The target is a SnoaL-like domain-containing protein from Alphaproteobacteria.

Target sequence: MDNAERMAIARACVDTSNDHDVDRIATMLAPDVAYRSSGVGAHDGAEAILAMNQVFFADYPDVCCDPENSRSIPDDEVEFDFTITLAGASHRGVERVFVGDNGRITRVEVER

Starting antibody Fv, numbered sequentially along each chain: VH: QVQLKQSDAELVKPGASVKISCKASGYTFTYGYMHWVKQKPEQGLDWIGYINPLNGKAKYNEKFKDKVTLTADKSSSTASMHLNSLTSEDSAVYFCKRIRVPNIYWGQGTTLTVSS VL: DILMTQSHKFMSTSVGDRVSITCKASQDILPFLAWYQQKPGRSPKVLIYSASTRVTGVPDRFTGSGSGTDFTLTISNVQSEDLTDYFCQQLLSPPQTFGVGTKLELK

Backbone model:
């Protein structure tokens, strides 16, 4: 898989998350996906990540993540800066999305 | 094991309203969304929308926005679809479905016949 | 809305053959497509999701391929129980539209 395809898949995941659509997100994740975030901690497996996301979107119905400066990193990762709006306040961070050869997301790392 | 059990077939007159229910078992009802799909033999499958059972919020295909209201009852683990102002165009089989990767589960279908 | 086109409503085949059913999206849907099998009077059964990922319990003779706009479900060594209807669905964006279906029939 080339870098342009990986970046397109990572962007589709962000767009789907901004729709707050956990079921479409589920079709983008590897079953054993790992999620690591300085804000919400560690979650292993697609089911745990989706449960966390569903609660998060219910708690923050206006949450929106705006990605910037997307870049391809060695070892098949996509990295981008983001601004996230939570309850009217803006926060900045960096996210890394790891896309496997079959186009499914295998790992997400979030730093704020 | 995941099961989606739908209510029985309905025969109704034009202009009436109907409620089709989908009772879920074998998983935590509030995790994931409940989707609804319409199937007519000659027109194939139409995605109607979904409901988030955790907060009761629904998203609709614009085609069905004025026809359909989706609800979810956490205490009975039951999602329901309400169709109003029925016409012969609403005669179809209606399915509930849920996604739980790696699988997609469907209810058995509820046949709605609108006949004068 | 994203239009999903299955160009053949009917395809004739024989037991033991290899057949390919196609689905075309009106815009790029990446790999976010599912394939379903539906027998008469039954609900659909998912075979493949994310274009190429076979659901557990689906026989190896079912193979999904494609990305972008052009997708294929290939059935190798067709069995008599495979002579039924097949649908694609895009899962990228609502409304999550379906193809009209392709019926496999005995030649």

All structures and outcomes here are computed predictions, untested by experiment.

The first design makes the light-chain swap L30W in CDR-L1. Predicted affinity decreases sharply. The leucine rests against the target's helical residues A8 and I9, whereas with tryptophan the complex has no reliable placement. The large, rigid indole may be hard to fit against this helix. The starting antibody remains the parent sequence.

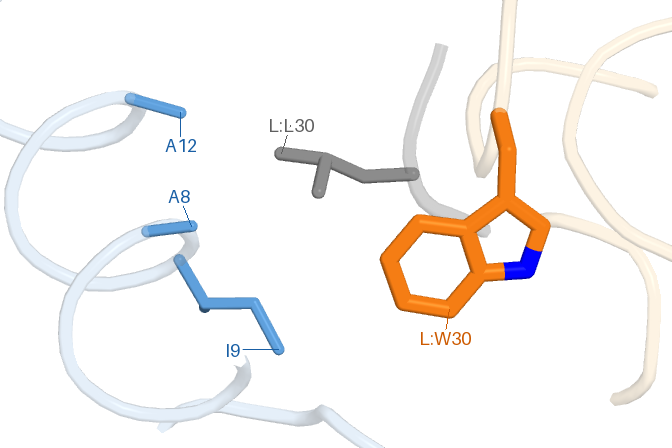
Light-chain L30W near target A8, I9 and A12, with the old side chain in gray, the new one in orange and target residues in blue. Throughout, dashed lines are the polar contacts of just the one model drawn; only those that persist from model to model count as bonds in the text.

With heavy-chain P102E in CDR-H3, the modelled interface improves greatly. The proline has no consistent contact with the target, while the glutamate lies against target P31. Next door, heavy-chain V101 also reaches target P31, and its backbone hydrogen bonds to target R104. Farther away, heavy-chain Y33 trades packing on target Q54 for a hydrogen bond to the target's V22 backbone, and heavy-chain K59 no longer sits near the like-charged target R24. The glutamate forms no salt bridge, so the benefit may come from freeing the loop of proline's constraint. This design becomes the parent sequence.

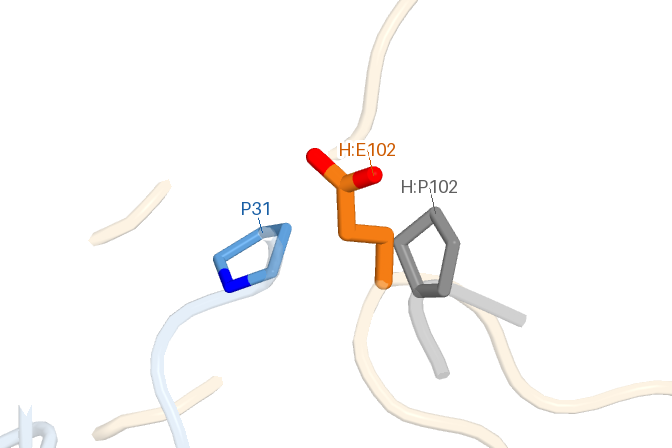
Heavy-chain P102E beside target P31.

Heavy-chain Y50S, in CDR-H2, is predicted to bind much worse. The tyrosine both lies against target D21 and hydrogen bonds to it. Serine keeps a hydroxyl but is apparently too short to deliver it, and loses touch with the target. A new hydrogen bond from heavy-chain K59 to the target's D19 backbone does not compensate, and Y50 stays.

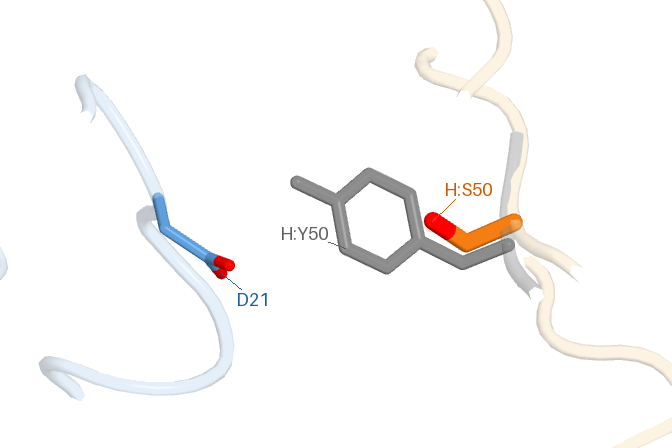
Heavy-chain Y50S and target D21.

The next design combines heavy-chain H35S with light-chain S52N and is expected to reduce affinity considerably. The histidine in CDR-H1 hydrogen bonds to target D23, a contact the shorter serine does not make. Light-chain position 52 only grazes target N102 with either side chain. Leaving the target's carboxylate without its histidine partner is the likelier cause, although the swaps are not tested separately. Neither is kept.

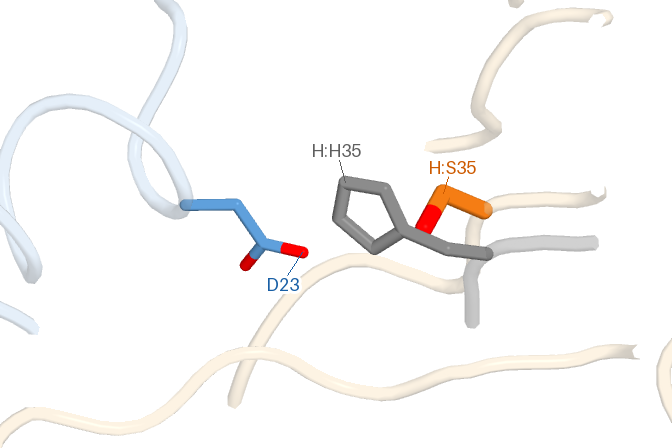
Heavy-chain H35S and target D23.

Predicted affinity increases with heavy-chain Y33F in CDR-H1. The tyrosine hydrogen bonds to the target backbone at H20 and V22. Phenylalanine gives up those bonds but still covers target D21, V22 and D23 and keeps its own backbone bond to D23. The contacts alone do not explain the gain; perhaps the hydroxyl's bonds fail to repay the cost of taking it out of water. F33 joins the parent sequence.

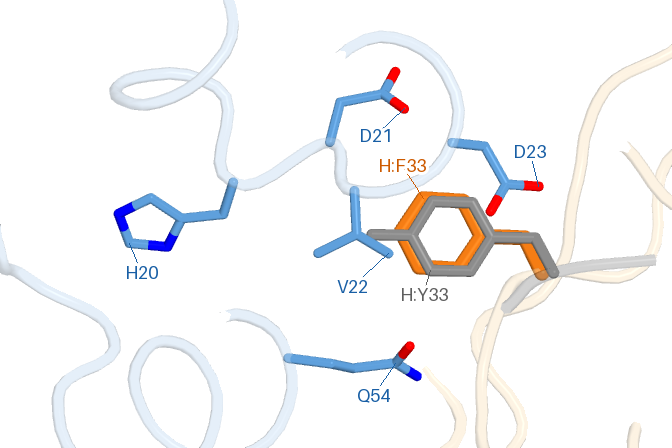
Heavy-chain Y33F among target H20, D21, V22, D23 and Q54.

When heavy-chain G32K is paired with light-chain L91F, the modelled interface deteriorates severely. In the parent sequence, the CDR-H1 glycine hydrogen bonds through its backbone to target Q54, and the CDR-L3 leucine rests on target T27. The variant settles into no convincing binding arrangement. Both swaps add bulk, and a lysine may be especially awkward where glycine lets the backbone approach the target, but this design cannot apportion the blame. Both are dropped.

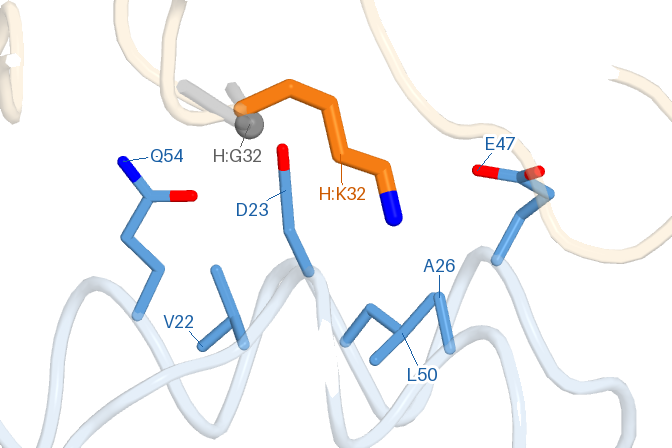
Heavy-chain G32K, with the variant overlaid on the earlier design's pose, near target V22, D23, A26, E47, L50 and Q54.

Heavy-chain T28I leaves predicted affinity essentially unchanged. Neither threonine nor isoleucine at this CDR-H1 position makes lasting contact with the target, so the added hydrophobic surface seems to have nothing to cover. The parent sequence keeps T28.

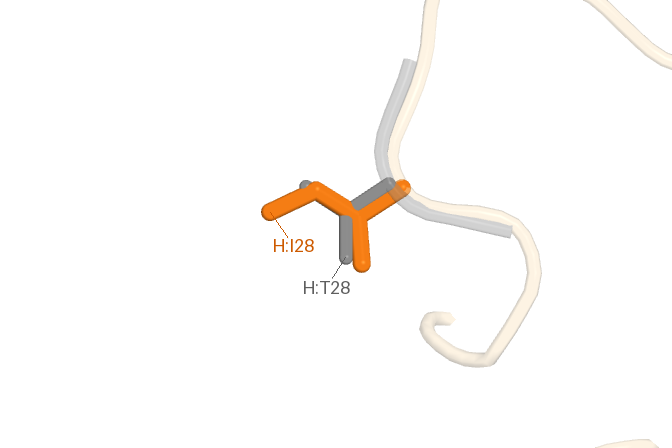
Heavy-chain T28I, with no target residue close enough to draw.

The design carrying heavy-chain K57S is predicted to bind about as well as the parent sequence. This CDR-H2 position has no stable partner on the target before or after the swap, which would explain why removing its charge matters little. K57 is retained.

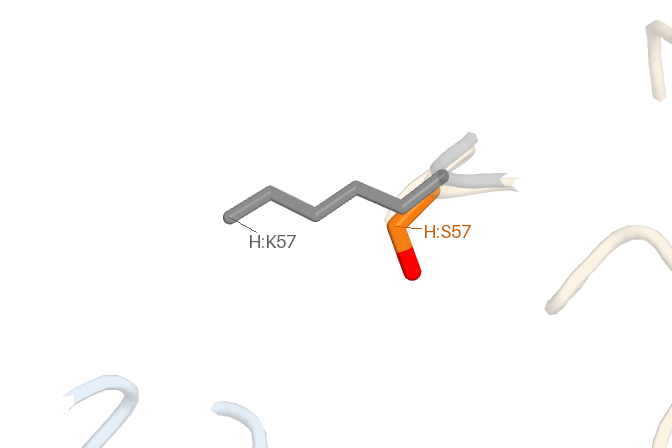
Heavy-chain K57S, with no target residue within drawing range.

Together, heavy-chain N55T and light-chain P94Q are predicted to strengthen binding. In CDR-H2, the asparagine makes no regular contact, while the threonine meets target A58, a small nonpolar surface suited to its methyl group. In CDR-L3, glutamine preserves the proline's packing against target R24 and adds a hydrogen bond to target D21, which proline has no donor to make. Heavy-chain L54 also regains contact with target V55, and heavy-chain R100 forms a salt bridge with target D23. Either swap or both could be responsible, and both enter the parent sequence.

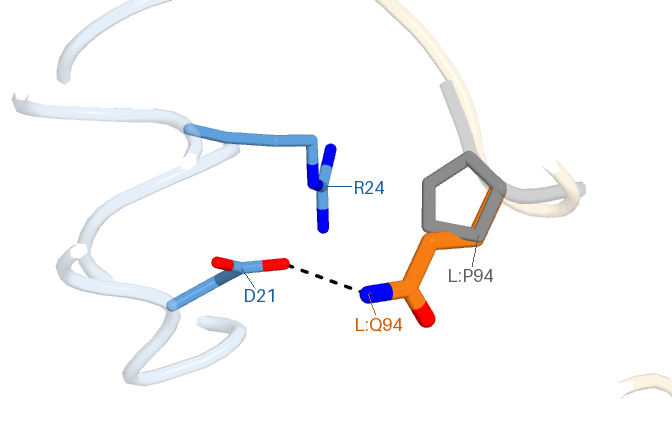
Light-chain P94Q beside target D21 and R24.

Light-chain L92W, in CDR-L3, is expected to reduce affinity. The backbone hydrogen bond to target R24 survives, and the indole newly reaches target A12. However, light-chain L30 shifts from target A8 toward E5, heavy-chain I99 loses target D23, and heavy-chain L54 moves from target V55 to A58. The larger side chain seems to win its contact by disturbing the fit elsewhere, and L92 stays.

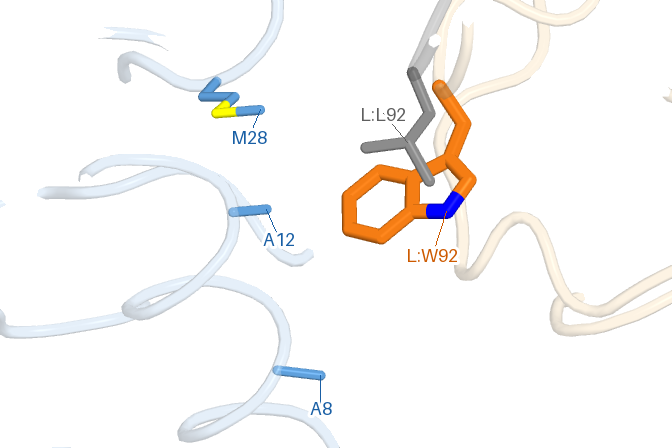
Light-chain L92W near target A8, A12 and M28.

Light-chain L30F/L91F makes little difference to predicted affinity. Each phenylalanine takes over its leucine's contacts: target A8 and I9 for position 30, and target T27 for position 91. Light-chain P31 moves from target I9 to G103, light-chain F32 also leaves I9, and light-chain S67 loses a hydrogen bond to target E5. Position 30 thus accepts a ring smaller than tryptophan's, at least in this pairing. The tolerance of L91F here also points to heavy-chain G32K as the likelier source of the earlier disruption. The parent sequence is unchanged.

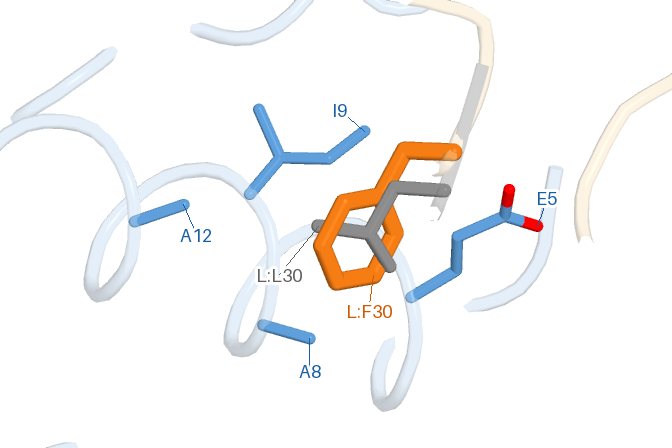
Light-chain L30F near target E5, A8, I9 and A12.

Heavy-chain F33K is predicted to weaken binding drastically. Phenylalanine spreads across target D21, V22 and D23, but with lysine no dependable pose emerges. A positive charge might seem a natural match for those aspartates, yet the results for tyrosine, phenylalanine and lysine suggest that this site depends on a flat ring, which a flexible, charged chain cannot replace. F33 is kept.

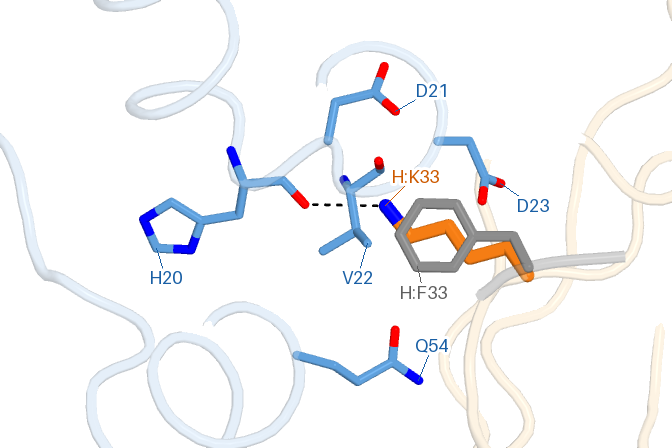
Heavy-chain F33K among target H20, D21, V22, D23 and Q54.

With light-chain F32M/T53S, the design is predicted to bind much as before. In CDR-L1, methionine holds on to target M28 and exchanges the phenylalanine's contact with target I9 for one with T27, so nonpolar packing continues. In CDR-L2, serine loses the threonine's hydrogen bond to target N102 and only brushes that residue. The bond appears to be worth little, unless the two effects cancel. Neither swap is carried forward.

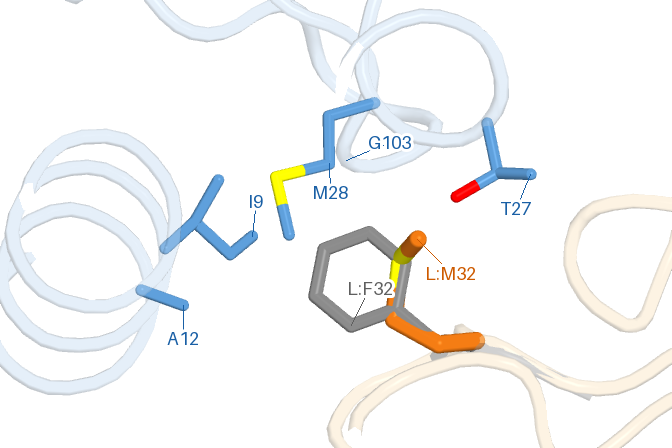
Light-chain F32M near target I9, A12, T27, M28 and G103.

Predicted affinity holds level with light-chain T53D. The aspartate keeps the hydrogen bond to target N102 and adds a salt bridge with target R104, while light-chain Y49 gains contact with target T27. The new charge pair may only just offset the water it displaces, as often happens at the rim of an interface. T53 remains in the parent sequence.

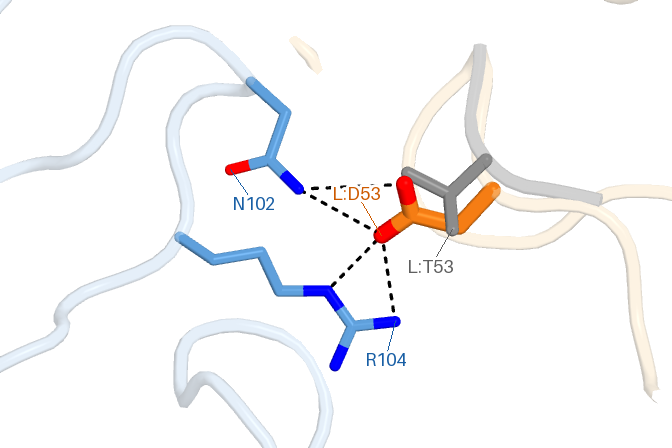
Light-chain T53D with target N102 and R104.

The modelled interface neither improves nor deteriorates appreciably with heavy-chain Y31L/K57D. Leucine in CDR-H1 sits against target A51 just as the tyrosine does, suggesting that this small patch does not require an aromatic ring. The lysine at position 57 only skims target P61, and the aspartate has no persistent contact, consistent with the indifference to serine there. Neither swap is adopted.

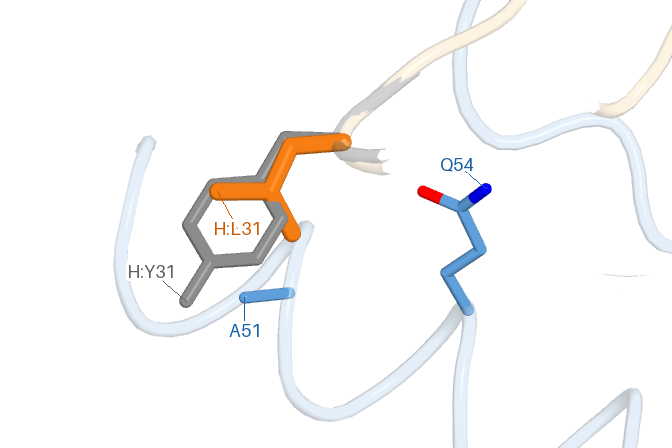
Heavy-chain Y31L near target A51 and Q54.

The best design overall carries heavy-chain Y33F/N55T/P102E and light-chain P94Q. It is predicted to bind far better than the starting antibody, with a confidently modelled interface.

Final sequence: VH: QVQLKQSDAELVKPGASVKISCKASGYTFTYGFMHWVKQKPEQGLDWIGYINPLTGKAKYNEKFKDKVTLTADKSSSTASMHLNSLTSEDSAVYFCKRIRVENIYWGQGTTLTVSS VL: DILMTQSHKFMSTSVGDRVSITCKASQDILPFLAWYQQKPGRSPKVLIYSASTRVTGVPDRFTGSGSGTDFTLTISNVQSEDLTDYFCQQLLSQPQTFGVGTKLELK

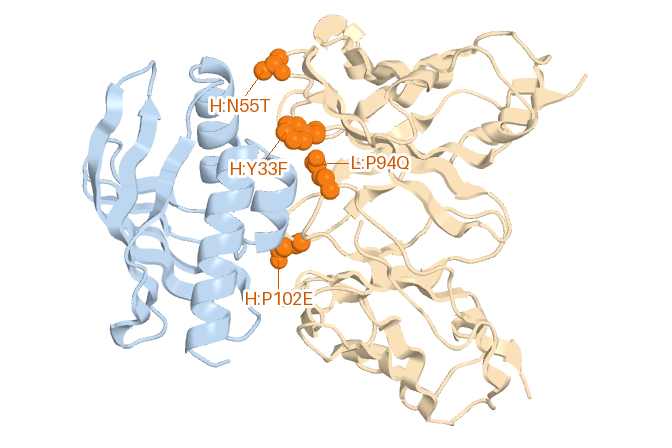
The final complex, with the target in pale blue, the binder in pale orange and the side chains that differ from the start as orange spheres.

The predictions favor a binder built around the target's D21–R24 stretch. Heavy-chain position 33 needs an aromatic ring there, with phenylalanine preferred to tyrosine. Target D23 is met by heavy-chain H35, I99 and R100, the last also pairing with target E47. Heavy-chain Y50 is worth preserving, although its contact with target D21 is not evident in the final model, where light-chain Q94 hydrogen bonds to that residue.

Around this center, the models favor glutamate over proline at heavy-chain position 102, where CDR-H3 reaches target P31 and R104. Target Q54 is held by heavy-chain N52 and the backbones of heavy-chain T30 and G32, so that glycine is best left in place. Heavy-chain T55 covers target A58, though its benefit is seen only together with light-chain Q94. Light-chain positions 30, 32 and 91 suit medium-sized hydrophobic side chains against target A8, I9, T27 and M28. Heavy-chain positions 28, 31 and 57 and light-chain position 53 tolerate the swaps tried but offer no predicted gain, even with an added salt bridge.

The predictions argue against tryptophan at light-chain positions 30 and 92, lysine at heavy-chain position 33 and probably 32, and shortening heavy-chain Y50 or, less certainly, H35 to serine.